Biochemist: The target is a spore coat protein U (SCPU) domain-containing protein from Acidiphilium: MRWFLIAGFGILAATSPAAASLLNATCSLSATALAFGIYAPGARSADTASGSVTVTCTALLAVSGSYQLTASTGNAGTYTARQMSGTPTTLAYQLYTNASDSVVWGDGSGGTGVISGSFPLFILSSSQTLQFYGAIPPEQNIDAGSYSDVIIVTIEY

The starting design is a 67-residue minibinder: DNKLKAVAILFYIRSEDDDNGEIDELIKEFGKMKMDSPEDAMKKFEEFMKKIEEAEKKREERKKARQ

The predicted pose of the binder on its target:
Amino acid sequence: MRWFLIAGFGILAATSPAAASLLNATCSLSATALAFGIYAPGARSADTASGSVTVTCTALLAVSGSYQLTASTGNAGTYTARQMSGTPTTLAYQLYTNASDSVVWGDGSGGTGVISGSFPLFILSSSQTLQFYGAIPPEQNIDAGSYSDVIIVTIEY
Amino acid sequence: DNKLKAVAILFYIRSEDDDNGEIDELIKEFGKMKMDSPEDAMKKFEEFMKKIEEAEKKREERKKARQ
């Protein structure tokens, strides 16, 4: 098995409605994969990559508002030590909210950040694309093969 | 409910040698794909891995034909 199927959700209690627009907006997400390419075991620097999330909201008329994008922990179950699964070993990696790879992308807990955005007043539809970043630390002792992880991105608005 | 979910699949593929660049191109193509749901992401990843396996098999056949 070269990859894992992970069905992970943040379990959240129902919450009160936030401040509403004049009409209810409905938002959807899509994201690119994050492909790190070929990892060279002898490399002295991190292997980095970026991906994007596209947020599309629709409404007849929407008042300006903000949103947050959170990322799940993935296979590791923690934000501090994300890892991709392979056979028979794992490969450490991390996700960041910023291009300088300094703020871990998570749910805002434990020093992690979220990716934030906002929509101005719009009619019918508005769409935005936001970047996220990843890095694989160098000099890991791994077996040849493929490594993967599944991250669930959640929008809160 | 204002919460929506999307899945991004992250991967790394280590190969011995990519003699004609086919695997590099497959990786680049996959990295640009949009993923709209966990089910969509897994389907696209499975198709991608099949293409990688096929490319690796062809590479091994070329290697043996040269011996």

How does it sit?

Structural biologist: All structures and outcomes here are predictions, with no binding measured. The binder threads an extended segment, roughly L4 to R14, between two stretches of the target, pairing backbones with L34 to G37 on one side and G145 to V153 on the other. Binder L10 and Y12 reach into hydrophobic patches, and two helices add peripheral contacts. This design is our first template, the one each round must beat.

Biochemist: What does V7->E + M35->Y do?

Structural biologist: Computed binding goes down, and the variant cannot be placed reliably. In the template, V7 rests against target V150 and the M35 backbone hydrogen-bonds to target A31. A charge beside valine may be unwelcome, but the swaps cannot be separated.

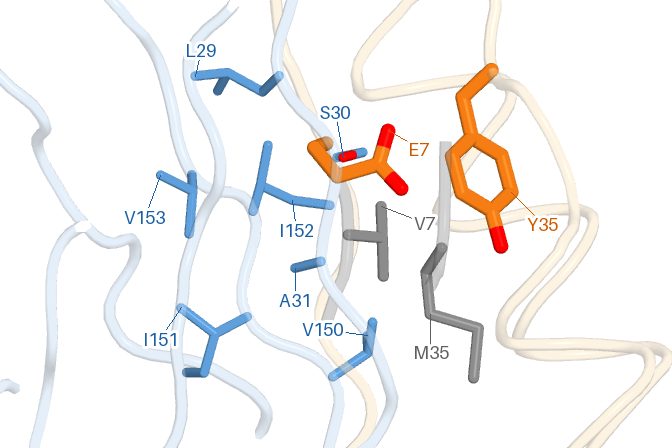
V7->E + M35->Y near target A31 and V150, with old side chains gray, new ones orange and target residues blue. Throughout, dashed lines are the polar contacts of just the one model drawn; the text goes by what most predictions agree on, which may be fewer bonds.

Biochemist: And Y12->M?

Structural biologist: It is predicted to be neutral. Methionine loses tyrosine's hydrogen bond to the target's Y39 backbone and its contact with M84, but still reaches L91 and I136 and pairs with Y147. A flexible hydrophobic chain apparently serves here.

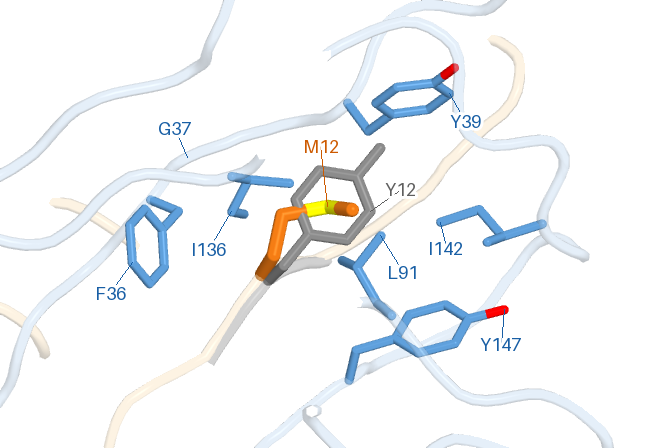
Y12->M among target F36, Y39, L91 and I136.

Biochemist: What about R14->I?

Structural biologist: It scores level with the template. Arginine lies against target P41 and A144 and hydrogen-bonds to I142 and G145, whereas isoleucine only grazes target I38. Those lost contacts seem to count for little.

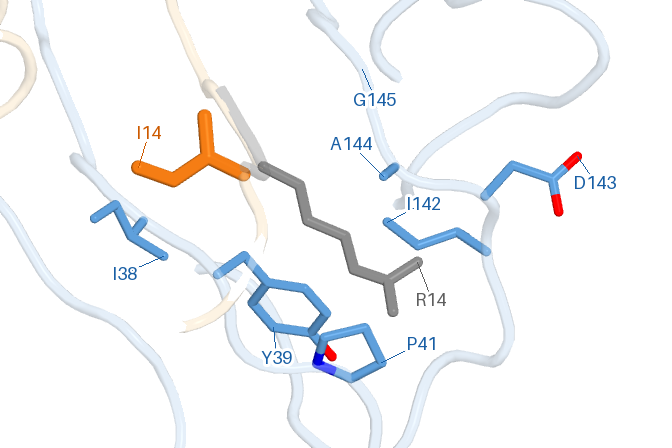
R14->I near target I38, P41 and A144.

Biochemist: How does K5->E fare?

Structural biologist: It brings a large predicted gain and becomes the template. On the first strand, glutamate keeps lysine's contact with target I152 and adds T154. Nearby, binder N2 now pairs with the target's Y157 backbone, and binder K3 forms a salt bridge with target E156. Removing a positive charge close to K3 may help this end of the strand settle.

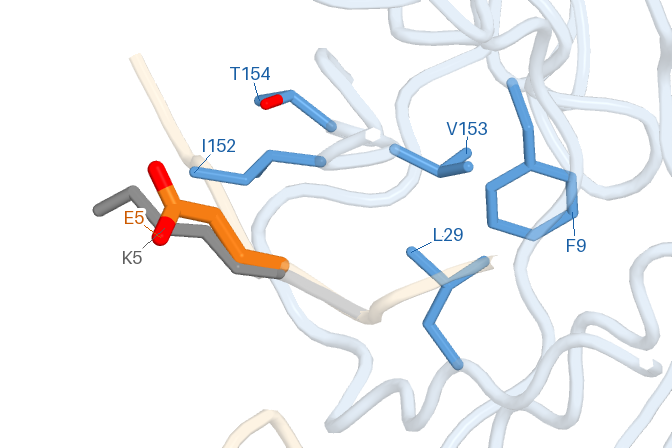
K5->E beside target I152 and T154.

Biochemist: Next, M35->R?

Structural biologist: Computed binding goes down sharply. This loop residue keeps its backbone bond to target A31 and adds contact with A33, but binder N2 loses target Y157 and binder E5 loses target T154. Those losses may matter, though the contacts do not show why arginine causes them.

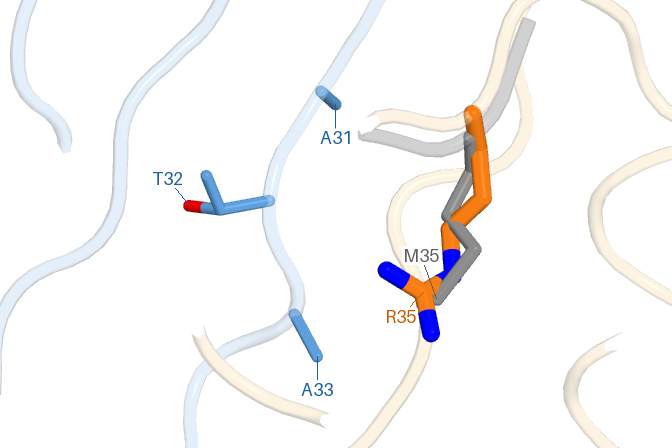
M35->R alongside target A31, T32 and A33.

Biochemist: What happens with K3->R + A8->Q?

Structural biologist: A large predicted loss, with no trustworthy placement of the binder. Arginine retains the charge that K3 offers target E156, while glutamine puts a longer, polar chain where A8 meets target F132. The latter looks more disruptive, but neither is tested alone.

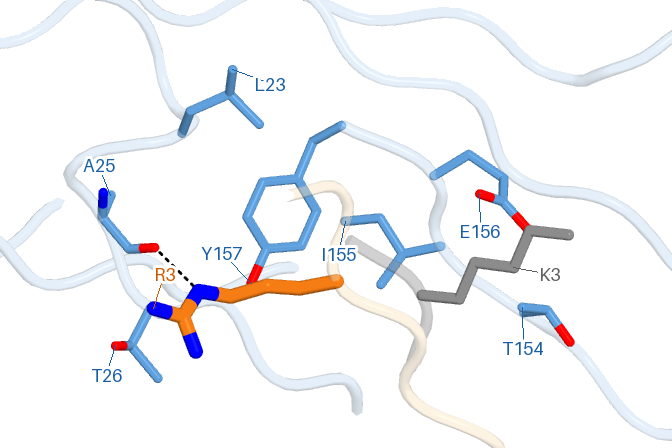
K3->R near target T154 and E156.

Biochemist: And Y12->F + K32->S?

Structural biologist: The pair scores far below the template. Phenylalanine keeps most of tyrosine's neighbours but loses side-chain contact with target Y147. Helix position 32 only brushes target T32 either way. Since methionine is tolerated at 12 in the starting design, I would not simply blame the missing hydroxyl. The cause is unclear.

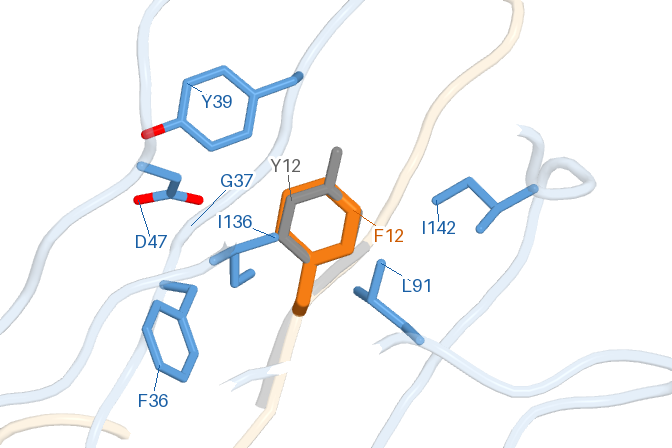
Y12->F among target F36, Y39, L91 and I142.

Biochemist: What does I13->Y give?

Structural biologist: The modelled interface improves, and this is the new template. On the second strand, tyrosine keeps isoleucine's contacts with target I38 and S146 and adds G145, although a backbone bond to target Y39 drops out. A flat ring plausibly suits the surface over a glycine.

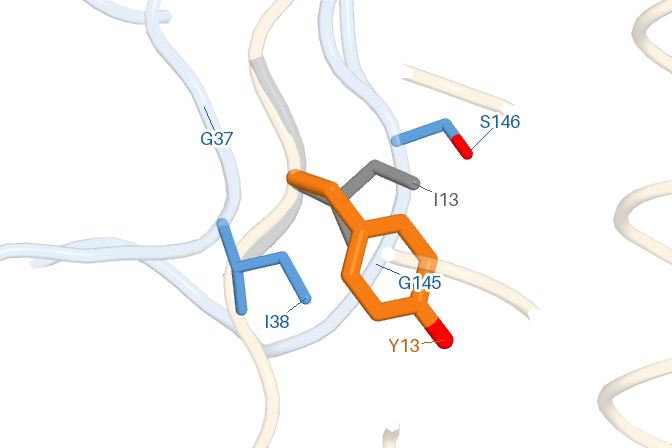
Y13 replacing I13 beside target I38, G145 and S146.

Biochemist: Then E5->D + N20->G?

Structural biologist: Together they are predicted to be strongly deleterious. Aspartate still touches target I152 and gains a hydrogen bond to T154, while glycine gives up N20's contact with target I38. The shorter acid or a floppier loop could be responsible.

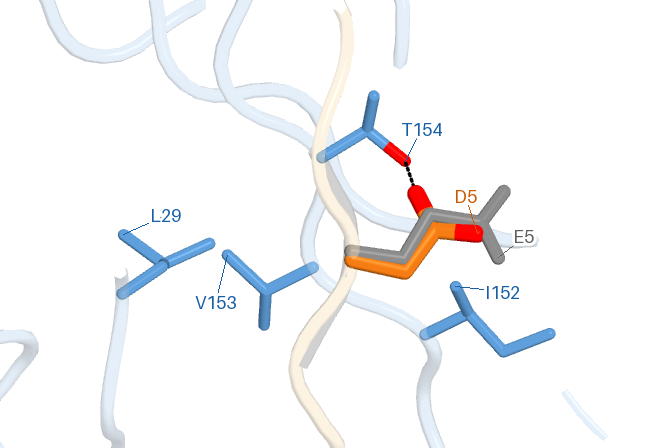
E5->D next to target I152 and T154.

Biochemist: How about E16->V?

Structural biologist: Computed binding goes down. Glutamate, in the loop after the second strand, leans on target A144, but valine makes no lasting contact. It is probably too short, leaving a hydrophobic group exposed.

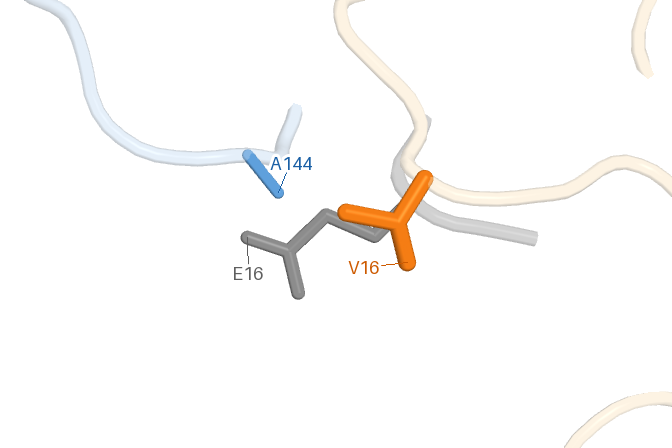
E16->V near target A144.

Biochemist: And K3->H?

Structural biologist: That is a predicted loss. Histidine still touches target E156 but loses the salt bridge and the contact with T154. Shorter and mostly uncharged, it is likely a poor substitute beside an acid.

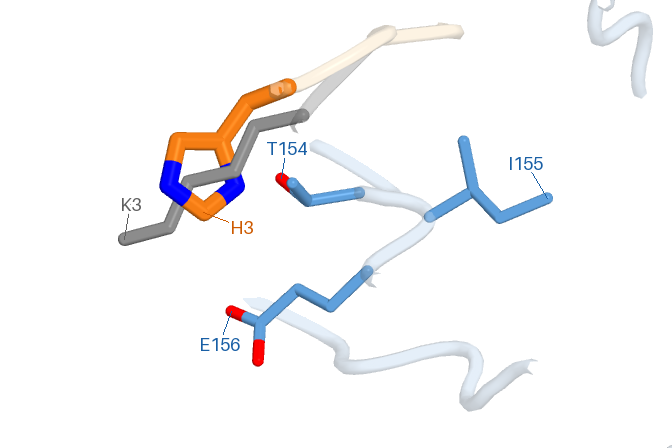
K3->H beside target T154 and E156.

Biochemist: What about K3->P?

Structural biologist: It scores below the template. Proline only skims target T154 and I155, and the salt bridge again disappears. Both single swaps suggest that lysine's reach and charge matter.

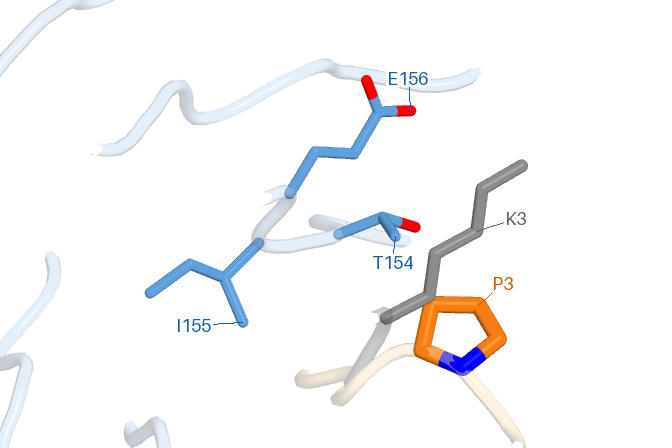
K3->P by target T154, I155 and E156.

Biochemist: What does A6->W do?

Structural biologist: The modelled interface deteriorates badly. Tryptophan keeps alanine's contacts with target L29, S30 and V153 and reaches A31, but binder M35 loses its backbone bond to that same A31. The large ring may crowd the neighbouring loop away.

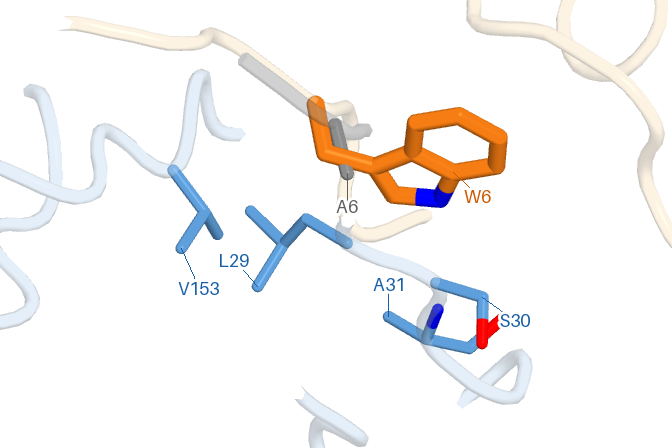
A6->W among target L29, S30, A31 and V153.

Biochemist: And E5->H + N20->H?

Structural biologist: Computed binding goes down. H5 keeps target I152 and hydrogen-bonds to T154, and H20 retains target I38, so the contacts offer no explanation. As with aspartate, a new bond to T154 does not ensure a predicted gain.

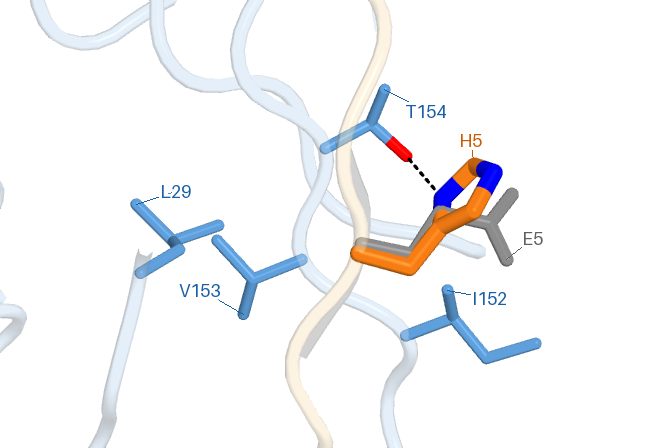
E5->H alongside target I152 and T154.

Biochemist: How does A6->I + L10->P fare?

Structural biologist: The pair is predicted to be beneficial and becomes the template. Isoleucine adds side-chain contact with target A31 and V153 without costing M35 its backbone bond. Proline, between the binder's strands, trades target F36 and L95 for M84 and stays against L34, Y93 and I151. Better filling at 6 or a stiffer backbone at 10 could explain it, but neither can take sole credit.

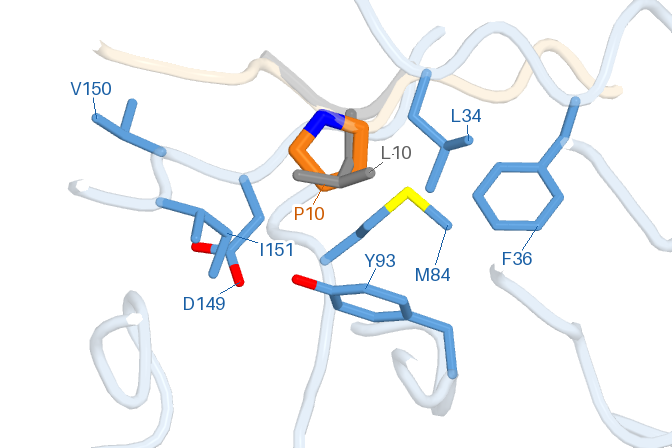
L10->P among target L34, M84, Y93 and I151.

Biochemist: What about A8->I + R14->Y?

Structural biologist: Computed binding is essentially unchanged. Isoleucine extends beyond target F132 to W105, I151 and V153. Tyrosine keeps arginine's neighbours and adds target D143, while binder E16 loses target A144. The swaps may each be neutral or may cancel.

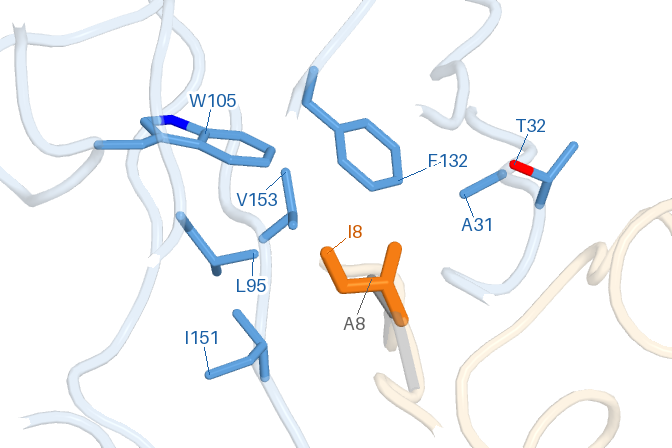
A8->I near target W105, F132, I151 and V153.

Biochemist: And M35->W?

Structural biologist: It is predicted to be neutral. Tryptophan keeps the backbone bond to target A31 and spreads over T32 and A33, but binder K34 loses its hydrogen bond to target T54, perhaps offsetting that. Bulk alone seems unlikely to explain arginine's result here.

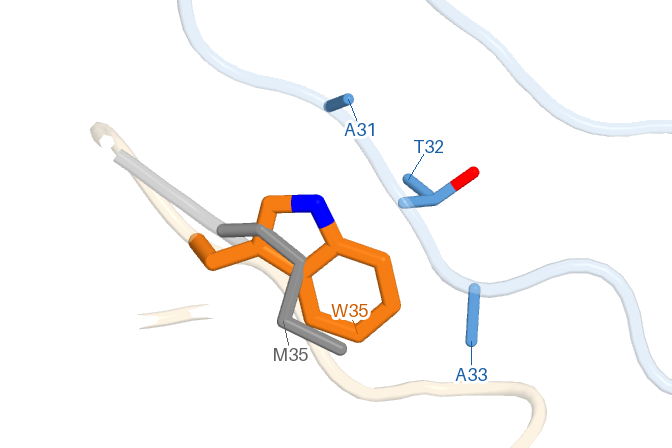
M35->W over target A31, T32 and A33.

Biochemist: What does K34->Y do?

Structural biologist: It gives a large predicted loss, and the binder's position becomes uncertain. Lysine hydrogen-bonds to target T54 in the template, but that bond vanishes harmlessly with M35->W. The rigid ring may instead fit this loop poorly, though no reliable structure confirms it.

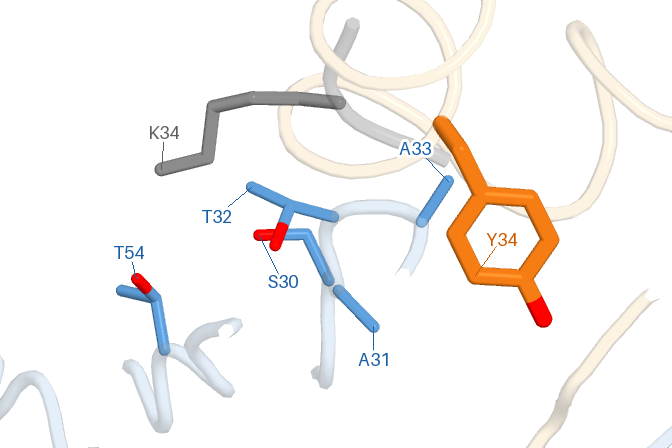
K34->Y, laid onto the earlier design's pose, near target T32 and T54.

Biochemist: Which design comes out best overall?

Structural biologist: The one carrying K5->E + A6->I + L10->P + I13->Y. It scores far above the start, with a confidently predicted interface.

Its sequence is: DNKLEIVAIPFYYRSEDDDNGEIDELIKEFGKMKMDSPEDAMKKFEEFMKKIEEAEKKREERKKARQ

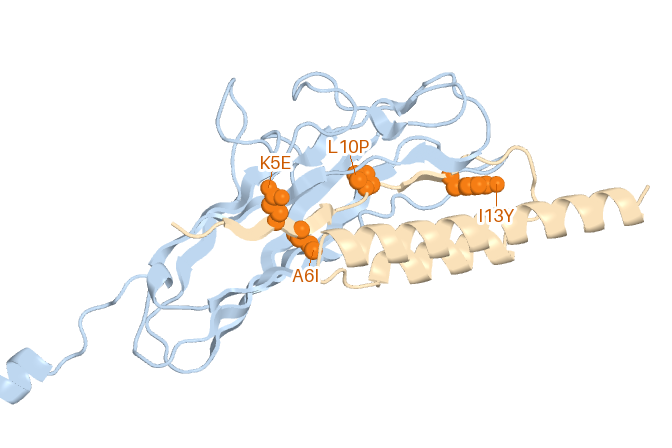
The whole final complex, with the target pale blue, the binder pale orange and side chains that differ from the start as orange spheres.

Biochemist: So what does this target want from a binder?

Structural biologist: The predictions favor an extended segment that pairs backbones with the target's G145 to Y157 stretch on one side and L34 to Y39 on the other. Its inward-facing side chains should be hydrophobic and fit the space: isoleucine at binder 6 together with proline at 10, alanine or possibly isoleucine at 8, and tyrosine at 12, where methionine also serves in the starting design.

They also favor lysine at binder 3 facing target E156, glutamate at 5 over target I152 and T154, and tyrosine at 13 over target G145. In the loops, keep E16 and K34, and methionine or tryptophan at 35. Position 14 appears permissive.

Avoid tryptophan at 6, histidine or proline at 3, valine at 16, tyrosine at 34 and arginine at 35. Charged or polar swaps at 7 and 8 are suspect, though seen only in pairs. Extra contacts alone do not raise computed binding, and the predicted gains tend to come where the strand pairing is largely preserved or extended.